Reading the interface of a minibinder against a Burkholderia bacteriophage protein

Target, a bacteriophage protein from Burkholderia: MKKTTRTALFGALLAVATAGTAAAKSLDDALDCHSNGHKFVAPLLAAGDIQREPMHVESNSVNAFRTARPLTAYGFGVYVVLGYQANDPLFRPGDGTPIGDWAYGVVVRGTKSAVEEAVRKAGSDATVKQAFPFLTAIVCSSD

Starting binder, 94 residues: SEEQRERIRAIRRRILEEYREHFLPLLRRALRGRGITLPDAVRAFFERVGAILEEEQRFLTPAEIEGLATFVLERVKARLGDDFEEVMFALMSQ

Folding the sequences together gives this model.
């Protein structure tokens, strides 16, 4: 008698066990260059999507942040998140001339030509720069 | 499709051939301090992989390109261990 009563409870536990696959967060909406370094990076830090300590600060003051959770841009996986905002303590200064008032973007795992096509199809004004043959930066800047 | 999966497998095999025939010898020279740095050895290998991807990319989706890039990065990471991030950083810093 006790064995038949537990069938419904076992099924409920299995349903709970199938929850929890997190989809990668898309950054596409921000990469149209209508944001800035603070507006782009601050929410990602607050959500725990990127690591708080920058892995590198470029001489032009662009900070690079490791991802803490999967992120995508135009279907490409994000390798690092980039940001800078003048006079913003969120970002560490580099040892050279800052890139401008602000910059933000991502480095993705994709070729320059494939990423350029995706950025252009999205109607974005972002600059696409090859970091390596298969690591490509998508950058928005004040200038 | 099965045709596309075979294409991906063929590209992976070409990448592994470049890894064994080109990268590993350069890596050994770099680790011995013989005329090439560790970042330069990795750059040379990435340029060869990039040529393969540039040739093939018109037949690939963004997700497939990303998957191949990840395949390459994980191979190099596994080989370099703790040196990987410093090497990648040196290469990206111009």
């Amino acid at each position: 008698m006790k064995k038949t009563t537990r069938t419904a409870l076992f099924g409920a536990l299995l349903a709970v066990a199938t929850a929890g696959t997190a989809a990668a967060k898309s950054l596409d909406d921000a990469l149209d260059c209508h944001s800035n370094g603070h507006k782009f990076v601050a929410p990602l830090l607050a959500a725990g999507d990127i690591q708080r300590e920058p892995m590198h600060v470029e001489s032009n003051s662009v900070n690079a942040f490791r991802t803490a959770r999967p992120l995508t841009a135009y279907g490409f996986g994000v390798y690092v998140v980039l940001g800078y905002q003048a006079n913003d303590p969120l970002f560490r200064p580099g040892d050279g001339t800052p890139i401008g008032d602000w910059a933000y973007g991502v480095v993705v795992r994709g070729t320059k030509s494939a990423v350029e096509e995706a950025v252009r199809k999205a109607g974005s004004d972002a600059t696409v720069k090859q970091a390596f043959p298969f690591l490509t930066a998508i950058v928005c800047s004040s200038d | 499709s099965e045709e596309q999966r075979e294409r991906i497998r063929a590209i992976r095999r070409r990448i592994l051939e470049e890894y064994r025939e080109h990268f590993l010898p350069l890596l050994r020279r770099a680790l011995r301090g013989r005329g090439i740095t560790l970042p330069d050895a990795v750059r040379a290998f990435f340029e060869r992989v990039g040529a393969i991807l540039e040739e093939e990319q018109r037949f690939l989706t963004p997700a497939e390109i990303e998957g191949l890039a990840t395949f390459v990065l994980e191979r190099v990471k596994a080989r370099l261990g703790d040196d990987f991030e410093e090497v990648m950083f040196a290469l990206m810093s111009q």

The target site includes a loop bearing Pro133 and Phe134, flanked by Phe132, with Arg109, Thr111 and Ser113 nearby. It extends to the Gly75–Gly77 loop, Tyr79 and a patch around Met55, His56, Glu58 and Arg66. The binder faces it with helices 2, 3 and 4. All structures and binding effects here are a model's calls, computed rather than measured. Each mutant carries substitutions in the binder and is compared with the parent, the best design so far.

What does G50I do in helix 2?

Result: Predicted binding is greatly reduced. Gly50 only grazes the target's Pro133, and with isoleucine the model cannot place the binder confidently. A branched side chain probably has no room here.

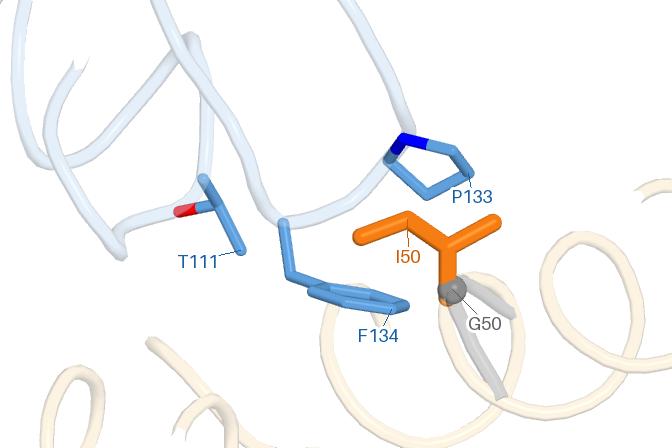
G50I laid onto the parent's pose near Thr111, Pro133 and Phe134, with old side chains gray, new ones orange and target residues blue. In every panel, a dashed line is a polar contact in that particular model; the text follows the consensus of the predictions, so the two can differ.

How does a mutant with F46W in helix 2 and F89L and L91M in helix 4 fare?

Result: It is predicted to bind much more weakly. Trp46 keeps phenylalanine's contacts with the target's Phe132 and Phe134 and adds Pro133. Leu89 still meets the target's His56, and Met91 its Phe132. The larger ring may crowd the loop, but these contacts do not explain the drop.

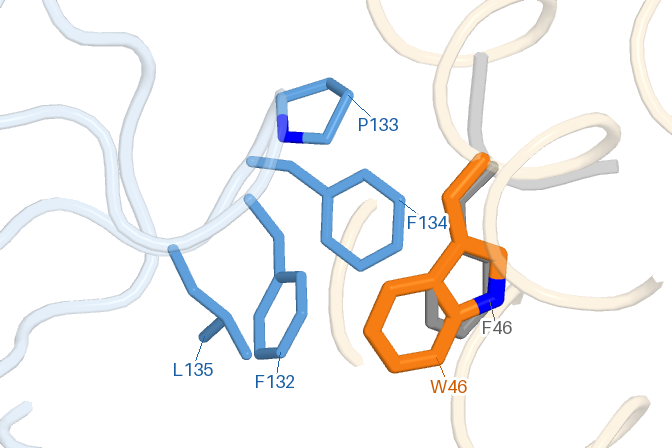
F46W beside the target's Phe132, Pro133, Phe134 and Leu135.

What follows from E47D and Q57R in helix 2 with I65F in helix 3?

Result: The mutant is less likely to bind, by the model. Position 47 still skims the target's Pro133. Gln57 hydrogen-bonds to the target's Thr111 and Ser113, whereas arginine keeps only Ser113. Phe65 reaches beyond the target's Gly110 to Thr111 and Phe134, while the binder's Pro62 loses Phe76 and its Glu66 stops packing on Gly77. The added bulk may displace helix 3.

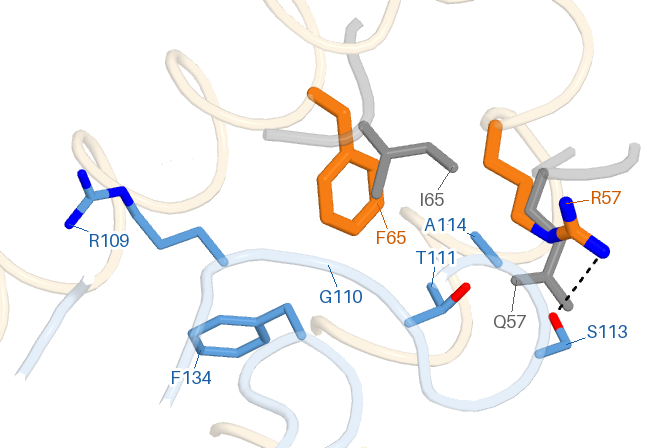
I65F and Q57R near the target's Gly110, Thr111, Ser113 and Phe134.

What does E47D do alone?

Result: Predicted binding is essentially unchanged. Either acid merely brushes the target's Pro133, and new contacts from helix 4 to the target's Met55 and Glu58 bring no evident benefit. The previous loss therefore probably involves Q57R, I65F or both.

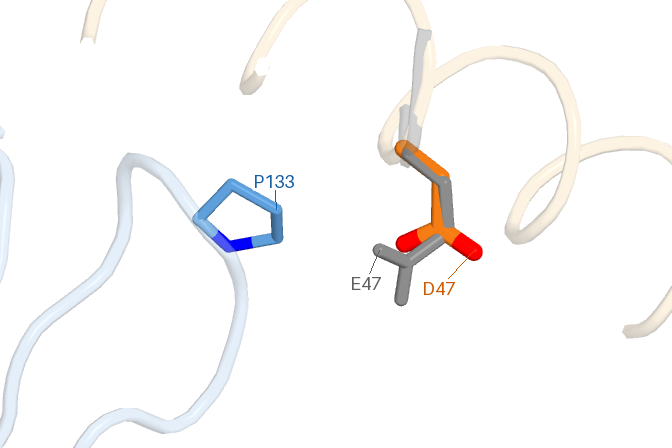
E47D next to the target's Pro133.

How do F46M in helix 2 and I65S and V72I in helix 3 affect binding?

Result: Together they are predicted to be deleterious. Met46 keeps the target's Phe132 and Phe134 and adds Pro133, and Ile72 meets Phe134 as valine does. Ser65 gives up isoleucine's contact with the target's Gly110. Losing that nonpolar bulk, or the ring at 46, could be responsible.

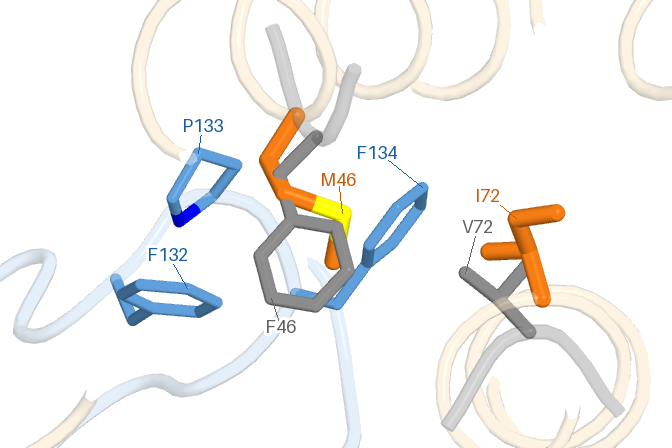
F46M and V72I around the target's Phe132, Pro133 and Phe134.

What happens with A69V in helix 3?

Result: The mutant is predicted to bind more tightly and becomes the parent. Like alanine, Val69 lies against the target's Arg109 and Phe134, and its extra methyl groups probably fill that space better. The gain comes although the binder's Gln57 loses its hydrogen bonds and its Val72 loses Phe134.

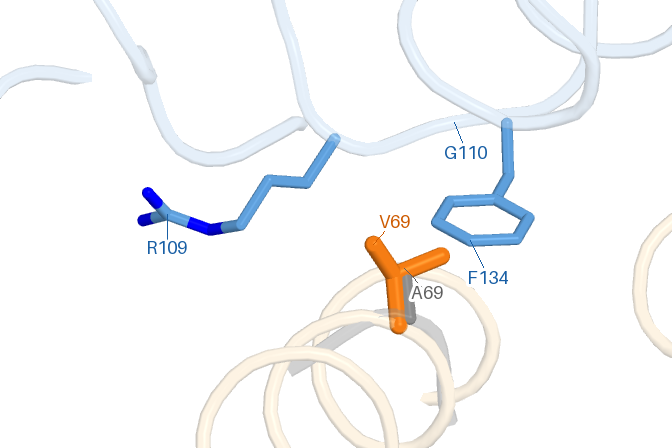
A69V among the target's Arg109, Gly110 and Phe134.

How does this parent respond to L53A in helix 2 with E66Q and L73F in helix 3?

Result: Predicted binding falls sharply. Ala53 still touches the target's Phe134, with less surface than leucine offers. Gln66 exchanges glutamate's salt bridge with the target's Arg109 for packing on Phe76 and a hydrogen bond to the Gly77 backbone. Phe73 keeps the target's Tyr79 and Arg109 but trades Phe134 for Leu135. Thinner cover over Phe134 is a plausible cause, though no substitution is isolated.

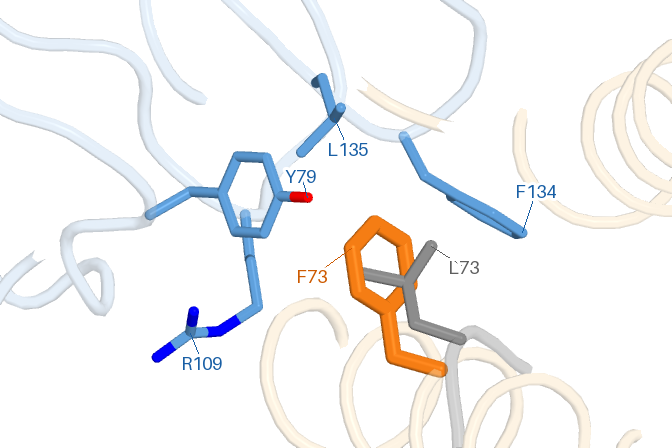
L73F with the target's Tyr79, Arg109, Phe134 and Leu135.

What comes of V49L, A63I and F89P, in helices 2, 3 and 4 respectively?

Result: The model finds this mutant far less likely to bind. Position 49 stays on the target's Phe134, and 63 stays at the fringe of Gly75. Pro89 shifts from the target's His56 to Met55, and the binder's Met88 and Met92 both leave Phe132. Proline lacks the amide hydrogen that a helix uses, so it may distort helix 4.

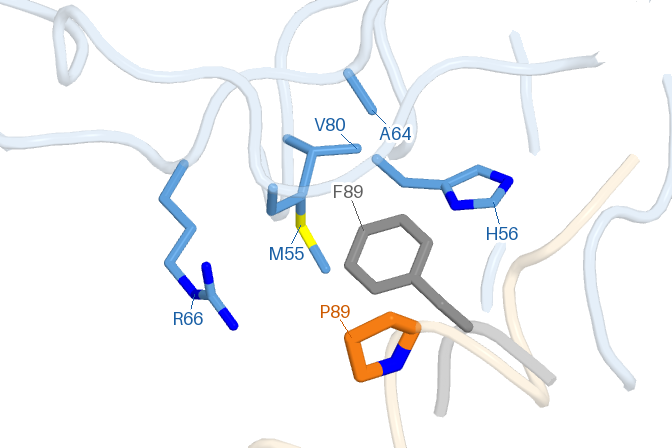
F89P near the target's Met55, His56 and Ala64.

What is the effect of F45L in helix 2?

Result: Weaker binding is predicted. Neither side chain contacts the target steadily. The binder's Leu73 loses the target's Tyr79, while its Gln57 and Val72 gain contacts. The cause is unclear, but the ring may support the binder's own fold.

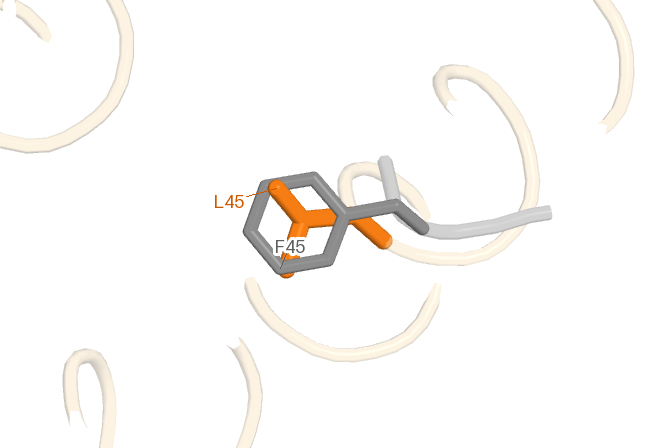
F45L, with no target residue close enough to be drawn.

And what of R34E, in a binder loop?

Result: This charge reversal is predicted to be deleterious. Position 34 has no lasting target contact either way. The binder's Ile65 loses Gly110 and its Gln57 gains a hydrogen bond to Thr111, which offers no clear explanation.

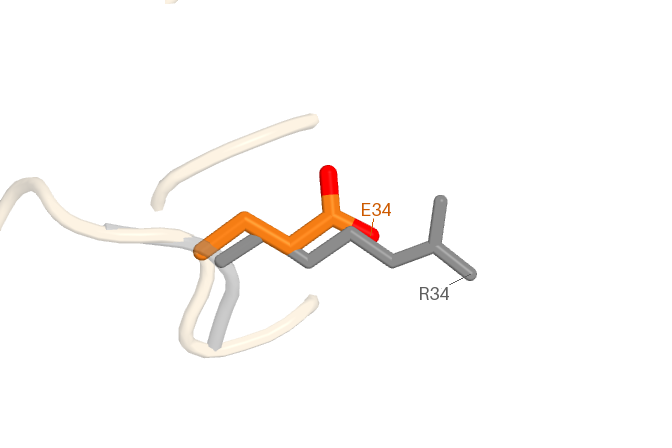
R34E, with no target residue within drawing range.

How do Q57M, V69E and F89Q, spread over helices 2, 3 and 4, fare together?

Result: Predicted binding is severely reduced, and the model finds no reliable placement. In the parent, Gln57 only skirts the target's Thr111, Ser113 and Ala114, Val69 rests on Arg109 and Phe134, and Phe89 on His56. Burying a charge against Phe134 could be costly even beside an arginine, but the other substitutions may contribute.

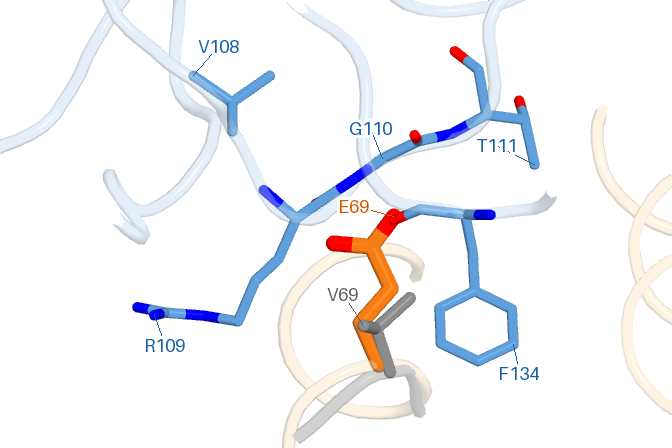
V69E laid onto the parent's pose near the target's Arg109, Gly110 and Phe134.

What happens when R34E joins L38I in helix 2 and E66S in helix 3?

Result: Predicted binding is greatly improved, and this mutant becomes the parent. Glu34 and Ile38, like their predecessors, make no steady target contact. Ser66 gives up the salt bridge but still packs on the target's Arg109 and hydrogen-bonds to the backbone at Gly77 and Arg109. The binder's Gln57 regains its bonds to Thr111 and Ser113. A short polar side chain may let helix 3 settle closer. Since R34E alone is unfavorable, the gain presumably involves E66S, L38I or the combination.

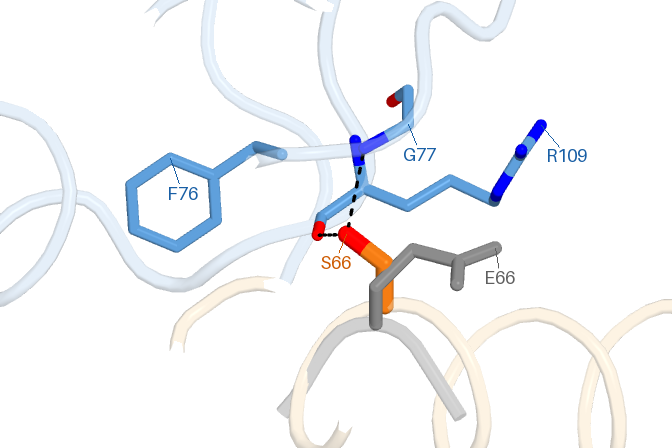
E66S beside the target's Phe76, Gly77 and Arg109.

What does E47D do in this parent's helix 2?

Result: It is again predicted to be neutral. Both acids lie at the edge of the target's Pro133, so their length seems to matter little.

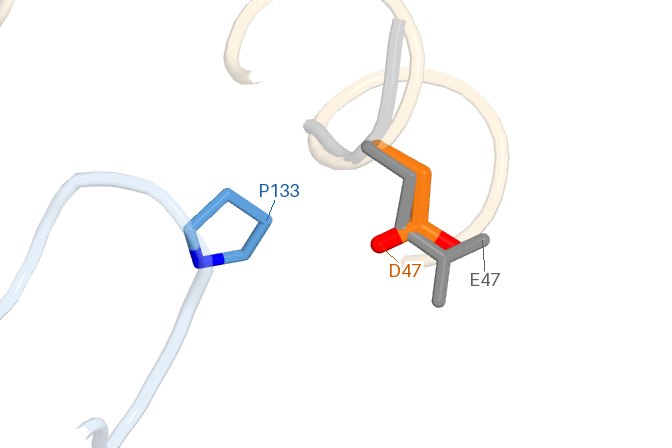
E47D near the target's Pro133.

How does L73P in helix 3 affect binding?

Result: The mutant is predicted to bind far more weakly. Leu73 packs against the target's Tyr79 and Phe134, and proline holds neither. The binder's Ile65 also loses Phe76, and its Met92 loses Tyr79. Lost nonpolar packing and a disturbed helix probably both contribute.

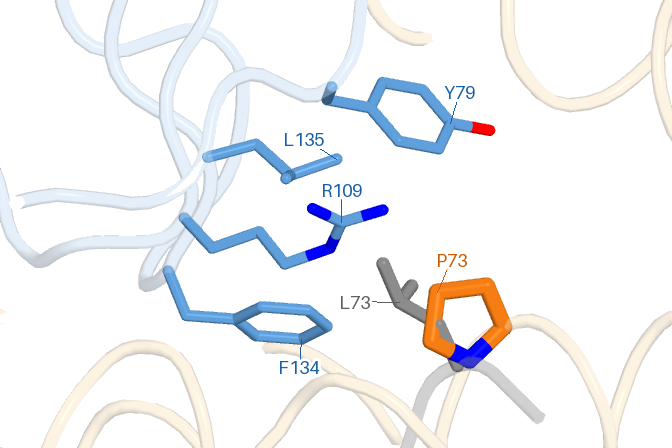
L73P with the target's Tyr79, Arg109, Phe134 and Leu135.

What follows from F89I, L91Q and M92K, all in helix 4?

Result: Predicted binding stays about the same, so the parent is kept. Phe89 covers the target's Met55, His56 and Ala64, while isoleucine keeps only His56. Gln91 meets the target's Phe132 as leucine does. Lys92 exchanges methionine's contacts with the target's Tyr79 and Ala131 for Phe132 and a salt bridge to Glu58. Gains may offset losses, or this helix may simply be tolerant.

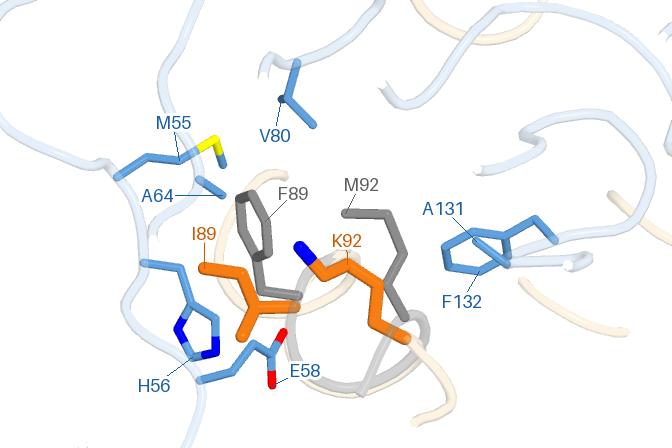
M92K and F89I near the target's His56, Glu58, Ala131 and Phe132.

How do E85K, F89L and S93A fare in the same helix?

Result: The set is predicted to be neutral and is not carried forward. Lys85 replaces a salt bridge to the target's Arg66 with a close pairing of like charges. Leu89 keeps the target's Met55 and His56 but loses Ala64, and Ala93 drops serine's hydrogen bond to the target's Glu58. These polar contacts apparently add little, perhaps because they are exposed to water.

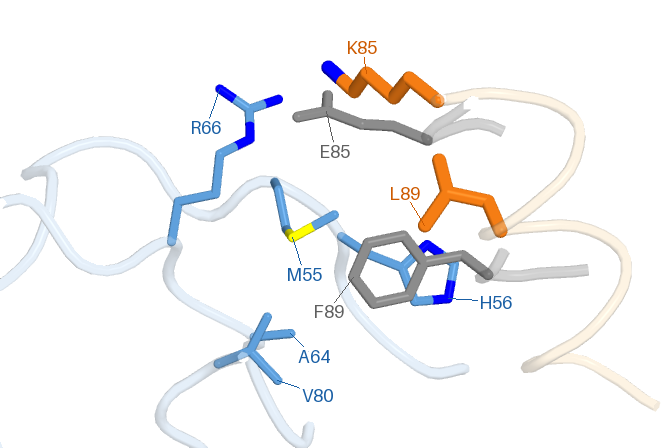
F89L and E85K near the target's Met55, His56, Ala64 and Arg66.

The best design overall carries R34E, L38I, E66S and A69V. It is predicted to bind much more tightly than the starting binder, with a confidently modelled interface.

Its sequence: SEEQRERIRAIRRRILEEYREHFLPLLRRALRGEGITIPDAVRAFFERVGAILEEEQRFLTPAEISGLVTFVLERVKARLGDDFEEVMFALMSQ

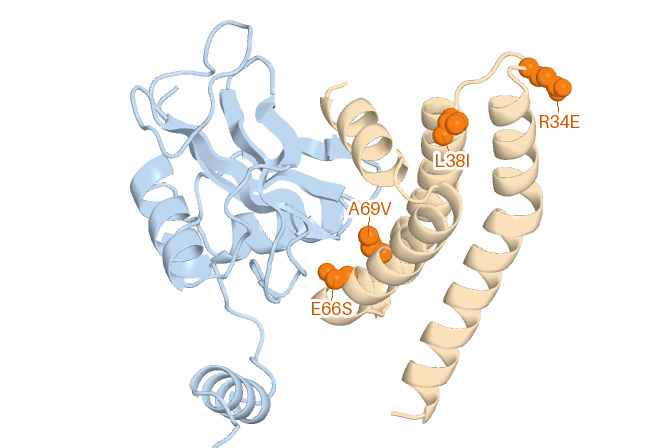
The whole final complex, with the target pale blue, the binder pale orange and side chains that differ from the start as orange spheres.

The predictions favor a nonpolar cradle for the target's Phe134, formed by the binder's Phe46, Val49, Leu53, Val69, Val72 and Leu73, with valine preferred over alanine at 69. Beside it, the best design uses small polar side chains, Ser66 and Thr70, to hydrogen-bond with the target's Arg109, and needs no salt bridge there. Its Glu54 and Gln57 supply polar partners for the target's Thr111 and Ser113, while its Pro62 and Ile65 cover Phe76. Helix 4 meets the target's His56 and Phe132 and tolerates more variety, including leucine or isoleucine at 89.

The predictions argue against bulk at binder position 50, proline at 73 and leucine in place of Phe45. Tryptophan at 46, glutamate at 69 and proline at 89 are also suspect, though each appears only alongside other substitutions.